A nanobody against a BDI-0842-like domain-containing protein

The starting design is a nanobody that sits on a largely helical face of a BDI-0842-like domain-containing protein from Bacteroidales. All structures and effects on binding here are computed predictions, not measurements.

Target: MKKILLIILAISLFGCGGNKPSQEQKDKADRYVQSLVDADIGIYKGELTDANFLILAVDAYSGANFDAYARTYLEEAQGKGLEIKGVYIVDIKNCQFGDGWVSGDRIGKAFK

Starting design: QVQLQESGGGTVQPGGSLKLSCSAAPESNGGINAFGWFRQAPGQEREFVAGIVWLSGKTYYADSVKGRFTISRDNAMNAVYLQMNSVKAEDTAVYYCAATKFLRGDFSPESFDYWGQGTQVTVSS

Modelled complex:
């Protein structure tokens, strides 16, 4: 059942002009994000977008180098097998999260 | 490569105060999510003293120092401090600053990837 579903999702991504992450990648990203949230390290939320960016929400403060944090999490995520184009950081105070999308200013970035 | 440098160690009388500092090179502060102070007396195991989660500012203390020591940070200076008040003979040790990019769980020595060379604190009675 799970293998058939993954095959269907992969076909749909190619057939719909899709760059969308596979269900396997979405599940992997959810586990990774949950591990960050559970660590109580100042990351409160995250989402793998349909454009294959991992978006992480922090409580922003002045003087922080959020590009450096984005790079750190990009490298860790890639080492755990996430196939993402990059990481963006957003401020938890000024963003919205949905299924496959995140709104709000990107205050930090790192790309593959 | 995170490079840490401690300073501020020395000799202090019981009941006195001392402030330790730890600085990281600017390029090494990116993505560090925790700093900690540890100490080791001769013949003893390295033990946790105080820690700080960088993104949130949340602090943690060993029971033996709670109420006497304060860990703090300066985001602009990329520095971590340990204010040691009401010191006791048992506080005599080499104090180490430590950092990690990947804190997951507790402030054990195994959780920290980068270590300074240490600074000696001696409480003379």
């Amino acid at each position: 059942m799970k293998k058939i579903l993954l095959i269907i999702l992969a076909i749909s991504l190619f057939g719909c002009g899709g760059n969308k992450p596979s269900q396997e990648q979405k599940d992997k990203a959810d586990r990774y994000v949950q591990s960050l949230v559970d660590a109580d390290i100042g990351i409160y939320k995250g989402e793998l977008t349909d454009a294959n960016f991992l978006i992480l929400a922090v409580d922003a403060y002045s003087g922080a180098n959020f590009d450096a944090y984005a790079r750190t999490y990009l490298e860790e995520a890639q080492g755990k097998g996430l196939e993402i184009k990059g990481v963006y950081i957003v401020d938890i105070k000024n963003c919205q999260f949905g299924d496959g999308w995140v709104s709000g200013d990107r205050i930090g970035k790192a790309f593959k | 490569q995170v490079q840490l440098q401690e300073s501020g160690g020395g000799t202090v009388q019981p009941g006195g105060s001392l402030k330790l500092s730890c600085s990281a090179a600017p390029e090494s502060n990116g993505g560090i999510n925790a700093f900690g102070w540890f100490r080791q007396a001769p013949g003893q195991e390295r033990e946790f003293v105080a820690g700080i989660v960088w993104l949130s500012g949340k602090t943690y203390y060993a029971d033996s120092v709670k109420g006497r020591f304060t860990i703090s940070r300066d985001n602009a200076m990329n520095a971590v401090y340990l204010q040691m008040n009401s010191v006791k003979a048992e506080d005599t040790a080499v104090y180490y600053c430590a950092a990690t990019k990947f804190l997951r769980g507790d402030f054990s020595p195994e959780s920290f990837d980068y270590w300074g060379q240490g600074t000696q604190v001696t409480v003379s009675s």

Numbering is sequential along each chain. In CDR1, the I32 backbone hydrogen-bonds to target Y69, and N33 rests on target I41. In CDR2, V53 and L55 cover target I41, G42 and Y69, while K58 forms a salt bridge with target D40. In CDR3, K101 and F102 lie against target T72, and F102 and R104 meet target E76, the arginine through a salt bridge. Framework N75 touches target Y61.

The R104T variant's predicted affinity for the target decreases. Threonine has neither the charge nor the reach to replace arginine's salt bridge to target E76, and the binder no longer finds a reliable placement.

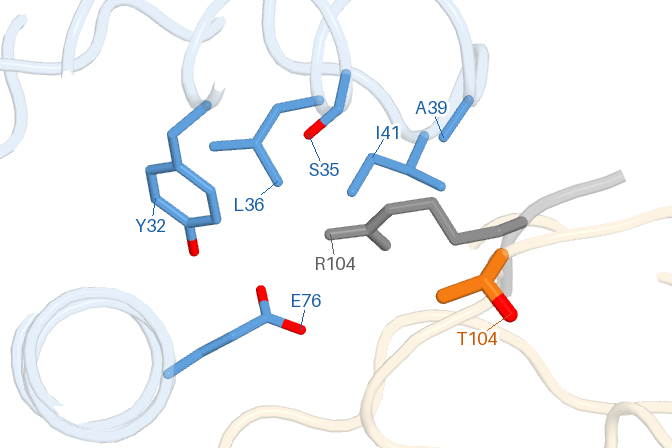
R104T near target S35, A39 and E76, with the old side chain gray, the new one orange and target residues blue. Here and below, any dashes link polar atoms that lie close in one sampled model; the text counts only contacts that most of the models share.

For the F102Y variant, binding probably improves, making it the running best. The CDR3 ring stays on target E76 but leaves T72, and the binder's G31 gains a backbone hydrogen bond with target A68. A hydroxyl may suit the ring's charged surroundings.

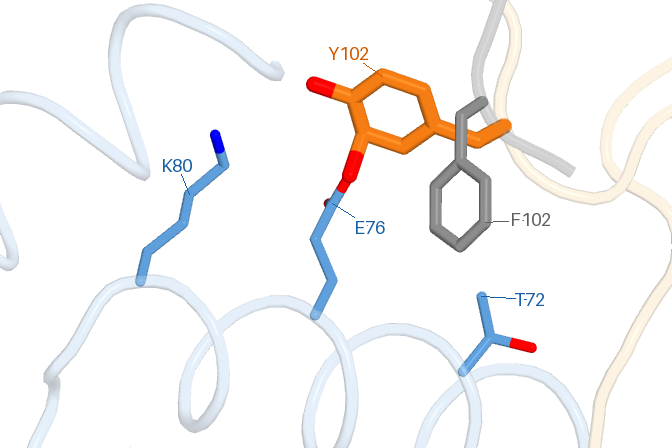
F102Y beside target T72, E76 and K80.

The next mutation is I32L, and the predicted outcome is essentially no change. Either side chain allows the backbone hydrogen bond to target Y69. Binder W54 gains a hydrogen bond to target Y61, while G31 and N33 lose contacts, perhaps an even trade. The mutation is set aside.

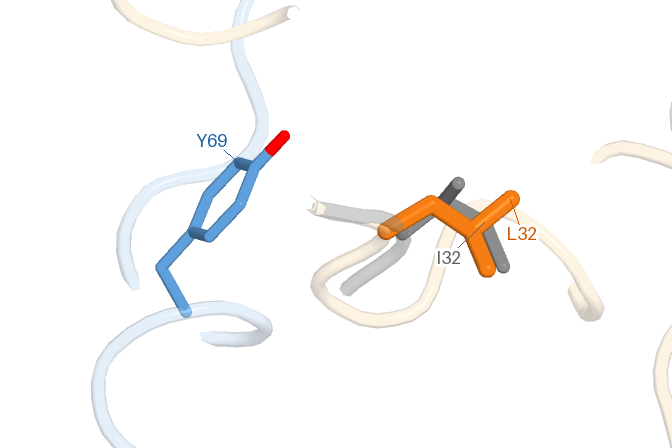
I32L beside target Y69.

Given L55I+Y60M, predicted binding drops sharply. In CDR2, L55 had nestled against target G42, I43 and Y69, and Y60 had hydrogen-bonded to target D40; now no dependable pose emerges. Isoleucine's earlier branch may fit poorly, and methionine lacks the hydroxyl, but the two effects cannot be separated.

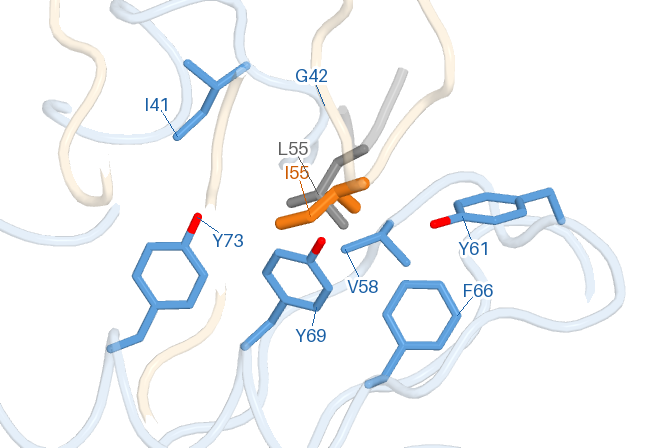
L55I among target I41, G42, F66 and Y69.

The I32L+L103F variant's modelled affinity is higher than that of the running best, which it replaces. L32 keeps the backbone bond to target Y69, N33 moves its packing from target I41 to Y69, and F103 takes over from leucine on I41. Since I32L alone is neutral, the gain likely needs the phenylalanine, whose broad ring may cover I41 better.

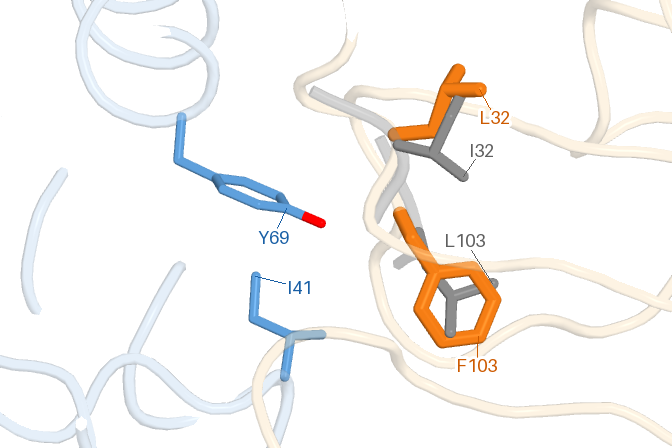
L103F and I32L with target I41 and Y69.

In the Y102V+G105H variant, the predicted interaction weakens. Valine keeps tyrosine's contact with target E76 but not with T72, and binder K101 also slips off T72. H105 adds a hydrogen bond to the backbone of target A39, where glycine had no steady contact, but this evidently does not offset the losses.

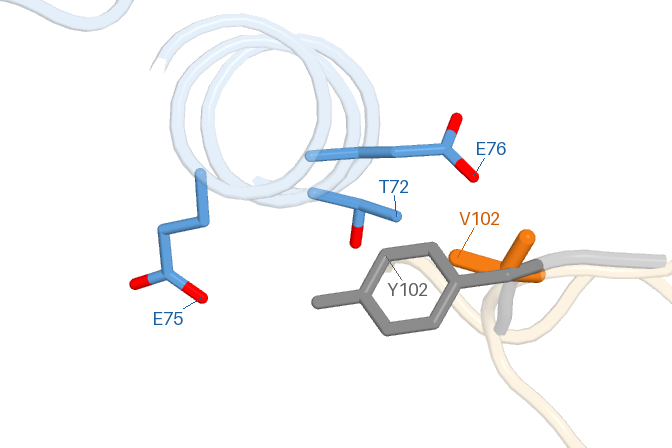
Y102V beside target T72, E75 and E76.

The G105A variant's predicted affinity decreases greatly. The added methyl only grazes target A39, yet binder N33 loses its hold on target I41 and Y69, and K101 leaves target T72. Glycine may permit a CDR3 backbone shape that other residues disfavor, which could also account for some of the histidine variant's decline.

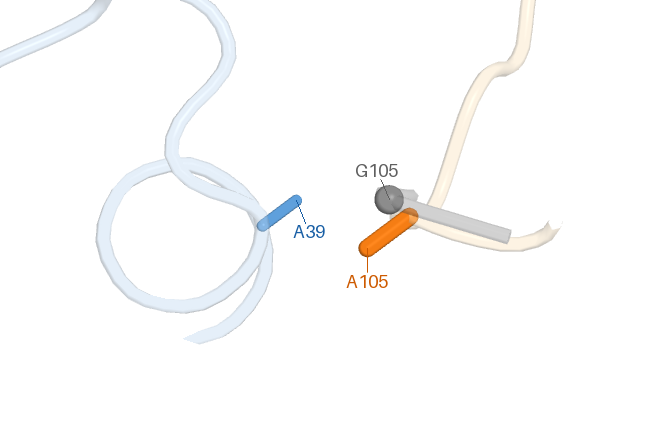
G105A beside target A39.

For the N33P+V53I variant, binding probably improves, and both mutations are carried forward. Proline gives up asparagine's hydrogen bonds to the target's I41 backbone and Y73 but stays on Y69, while I53 offers I41 a slightly larger hydrophobic group. Binder K101 gains a salt bridge to target E75, and R104 a hydrogen bond to target S35. Binder W54 and N75 release target Y61, with N75 now bonding to the target's S62 backbone.

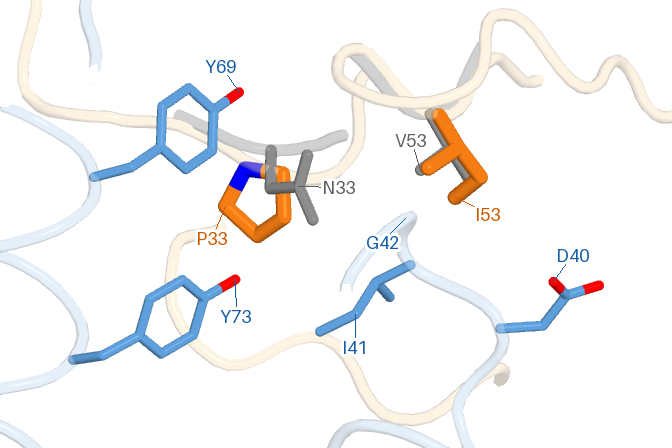
N33P and V53I near target I41, Y69 and Y73.

The binder next receives D106K, with no appreciable change in predicted binding. Neither residue steadily touches the target, which may explain why reversing this CDR3 charge matters so little. Binder Y60 picks up a hydrogen bond to target D40, but the running best stands.

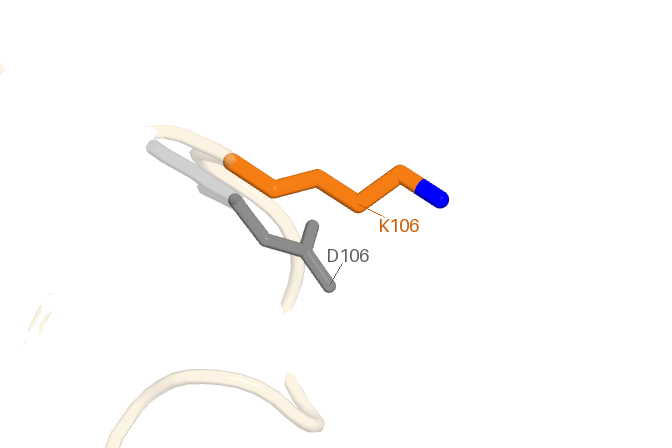
D106K, with no target residue close enough to be drawn.

Given the reversion P33N, predicted binding drops. Asparagine recovers its hydrogen bonds to target I41 and Y73, but the binder loses the K101 bridge to target E75 and the R104 bond to target S35. With I53 unchanged, this shows that proline itself contributes, perhaps by stiffening CDR1 in a shape that seats the adjacent CDR3 well.

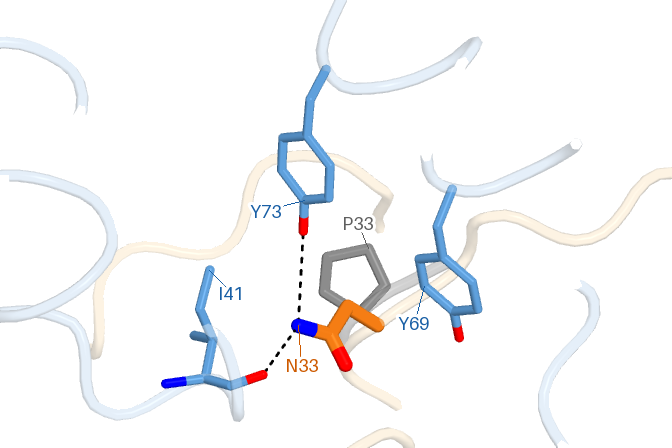
P33N among target I41, Y69 and Y73.

The L32I+Y102L variant's modelled affinity is lower than the running best's. The backbone bond to target Y69 survives and leucine still touches target E76, but binder K101 loses its bridge to target E75. The swap at position 32 was neutral earlier, so losing the tyrosine ring is the likelier cause, though this is not isolated.

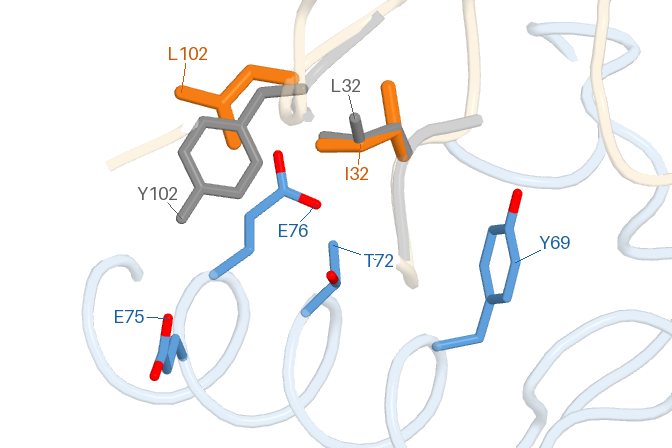
Y102L and L32I with target Y69, T72, E75 and E76.

In the G31P+S56V variant, the predicted interaction is greatly weakened. G31 had a backbone hydrogen bond to target T72, whereas proline only brushes target Y61 and Y69. Binder L32, N75 and R104 lose hydrogen bonds too, despite new packing by L55 and N75. Residue 56 skims target G42 and Y44 either way, so suspicion falls on proline, which restricts the backbone and lacks an amide hydrogen.

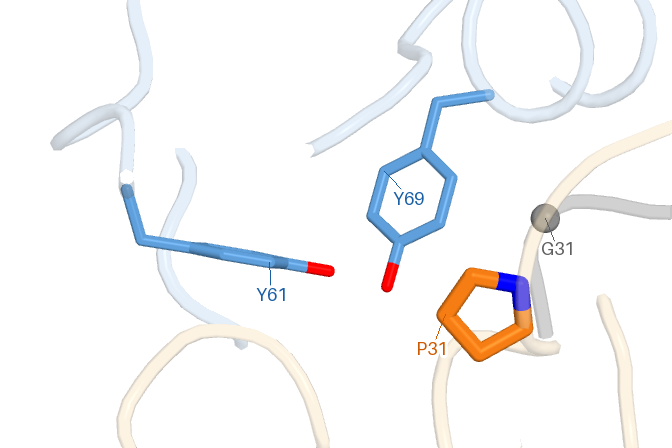
G31P near target Y61 and Y69, with the old binder laid onto the new pose.

The G30H+P33V variant's predicted affinity decreases steeply. Histidine, like glycine, makes only glancing contact with target A68. Valine adds packing on target I41 to that on Y69, yet binder K101 again loses target E75. This echoes the earlier removal of proline, although losing a flexible glycine may contribute as well.

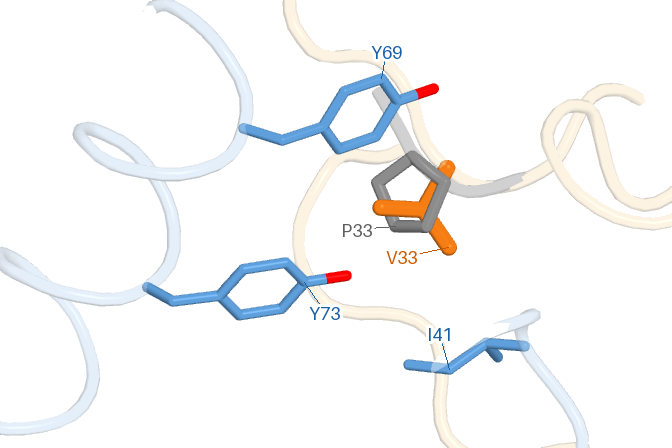
P33V among target I41, Y69 and Y73.

For the L55A+R104V variant, binding probably deteriorates severely, and the complex has no trustworthy pose. Alanine offers much less surface than leucine to target G42 and Y69, and valine cannot reproduce arginine's bonds to target S35 and E76. Either mutation could be responsible.

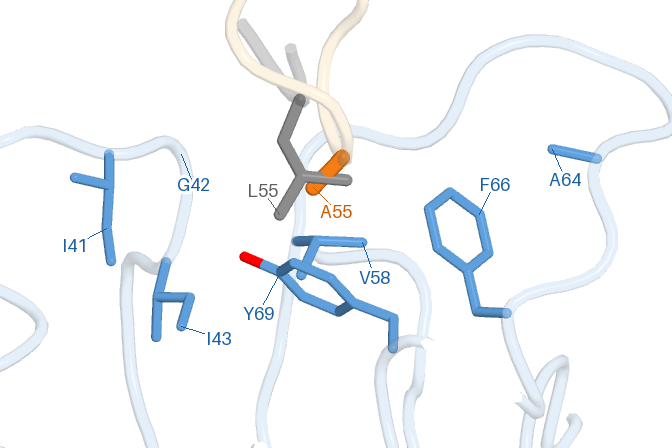
L55A among target I41, G42, F66 and Y69.

Another variant introduces K101L, and the predicted outcome is a large decline. Leucine still lies against target T72, but the salt bridge to target E75 is gone. A purely hydrophobic side chain seems a poor match for this acidic stretch of helix.

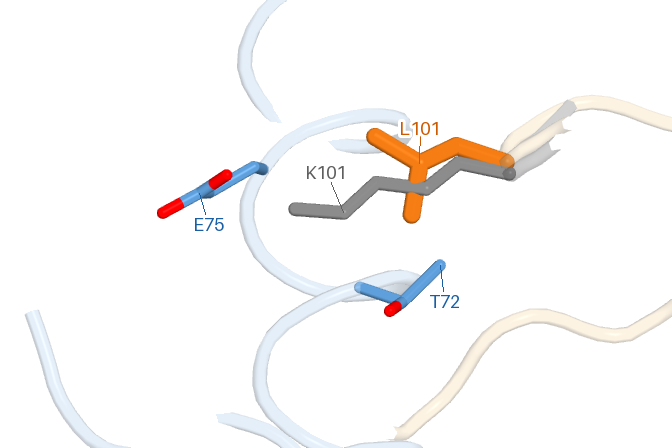
K101L beside target T72 and E75.

Given K101R, predicted binding stays about level, and lysine is retained. Arginine packs on target T72 and hydrogen-bonds to it, without bridging to E75. That particular bridge thus appears replaceable, provided the side chain remains long and positively charged.

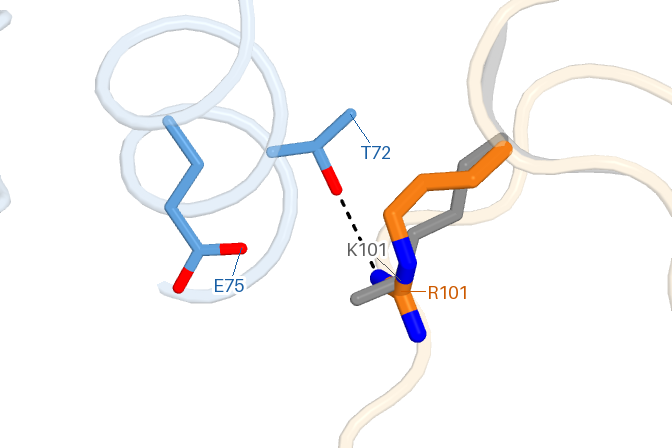
K101R beside target T72 and E75.

The best design overall carries I32L+N33P+V53I+F102Y+L103F. It is predicted to bind far better than the starting design, with a confidently modelled interface.

Final design: QVQLQESGGGTVQPGGSLKLSCSAAPESNGGLPAFGWFRQAPGQEREFVAGIIWLSGKTYYADSVKGRFTISRDNAMNAVYLQMNSVKAEDTAVYYCAATKYFRGDFSPESFDYWGQGTQVTVSS

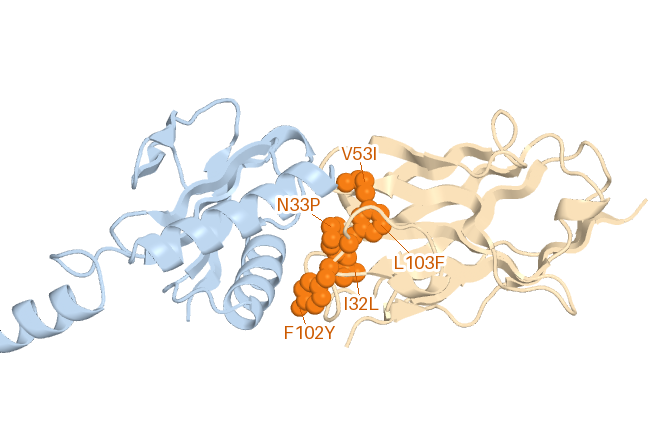
The final complex, with the target pale blue, the binder pale orange and side chains that differ from the start as orange spheres.

The predictions favor hydrophobic cover over target I41, G42 and Y69, supplied by binder P33, I53, W54, L55 and F103. Proline is preferred at 33 even over a residue that makes more hydrogen bonds. Leucine is the safest choice at 55, though its replacements appear only alongside other mutations. Binder G31 and L32 grip target T72 and Y69 through their backbones, and position 32 accepts leucine or isoleucine.

Around that patch, the predictions favor positive charges facing the target's acids: lysine or arginine at binder 101 near E75, arginine at 104 for E76 and S35, and K58, never varied, opposite D40. Tyrosine is the preferred residue at binder 102, against target E76, while binder 106 tolerates either charge. They argue against uncharged replacements at binder 101 and 104, any side chain at 105 and, less certainly, substitutions of G30 and G31. An added contact is not expected to help if it costs the loops their hold elsewhere.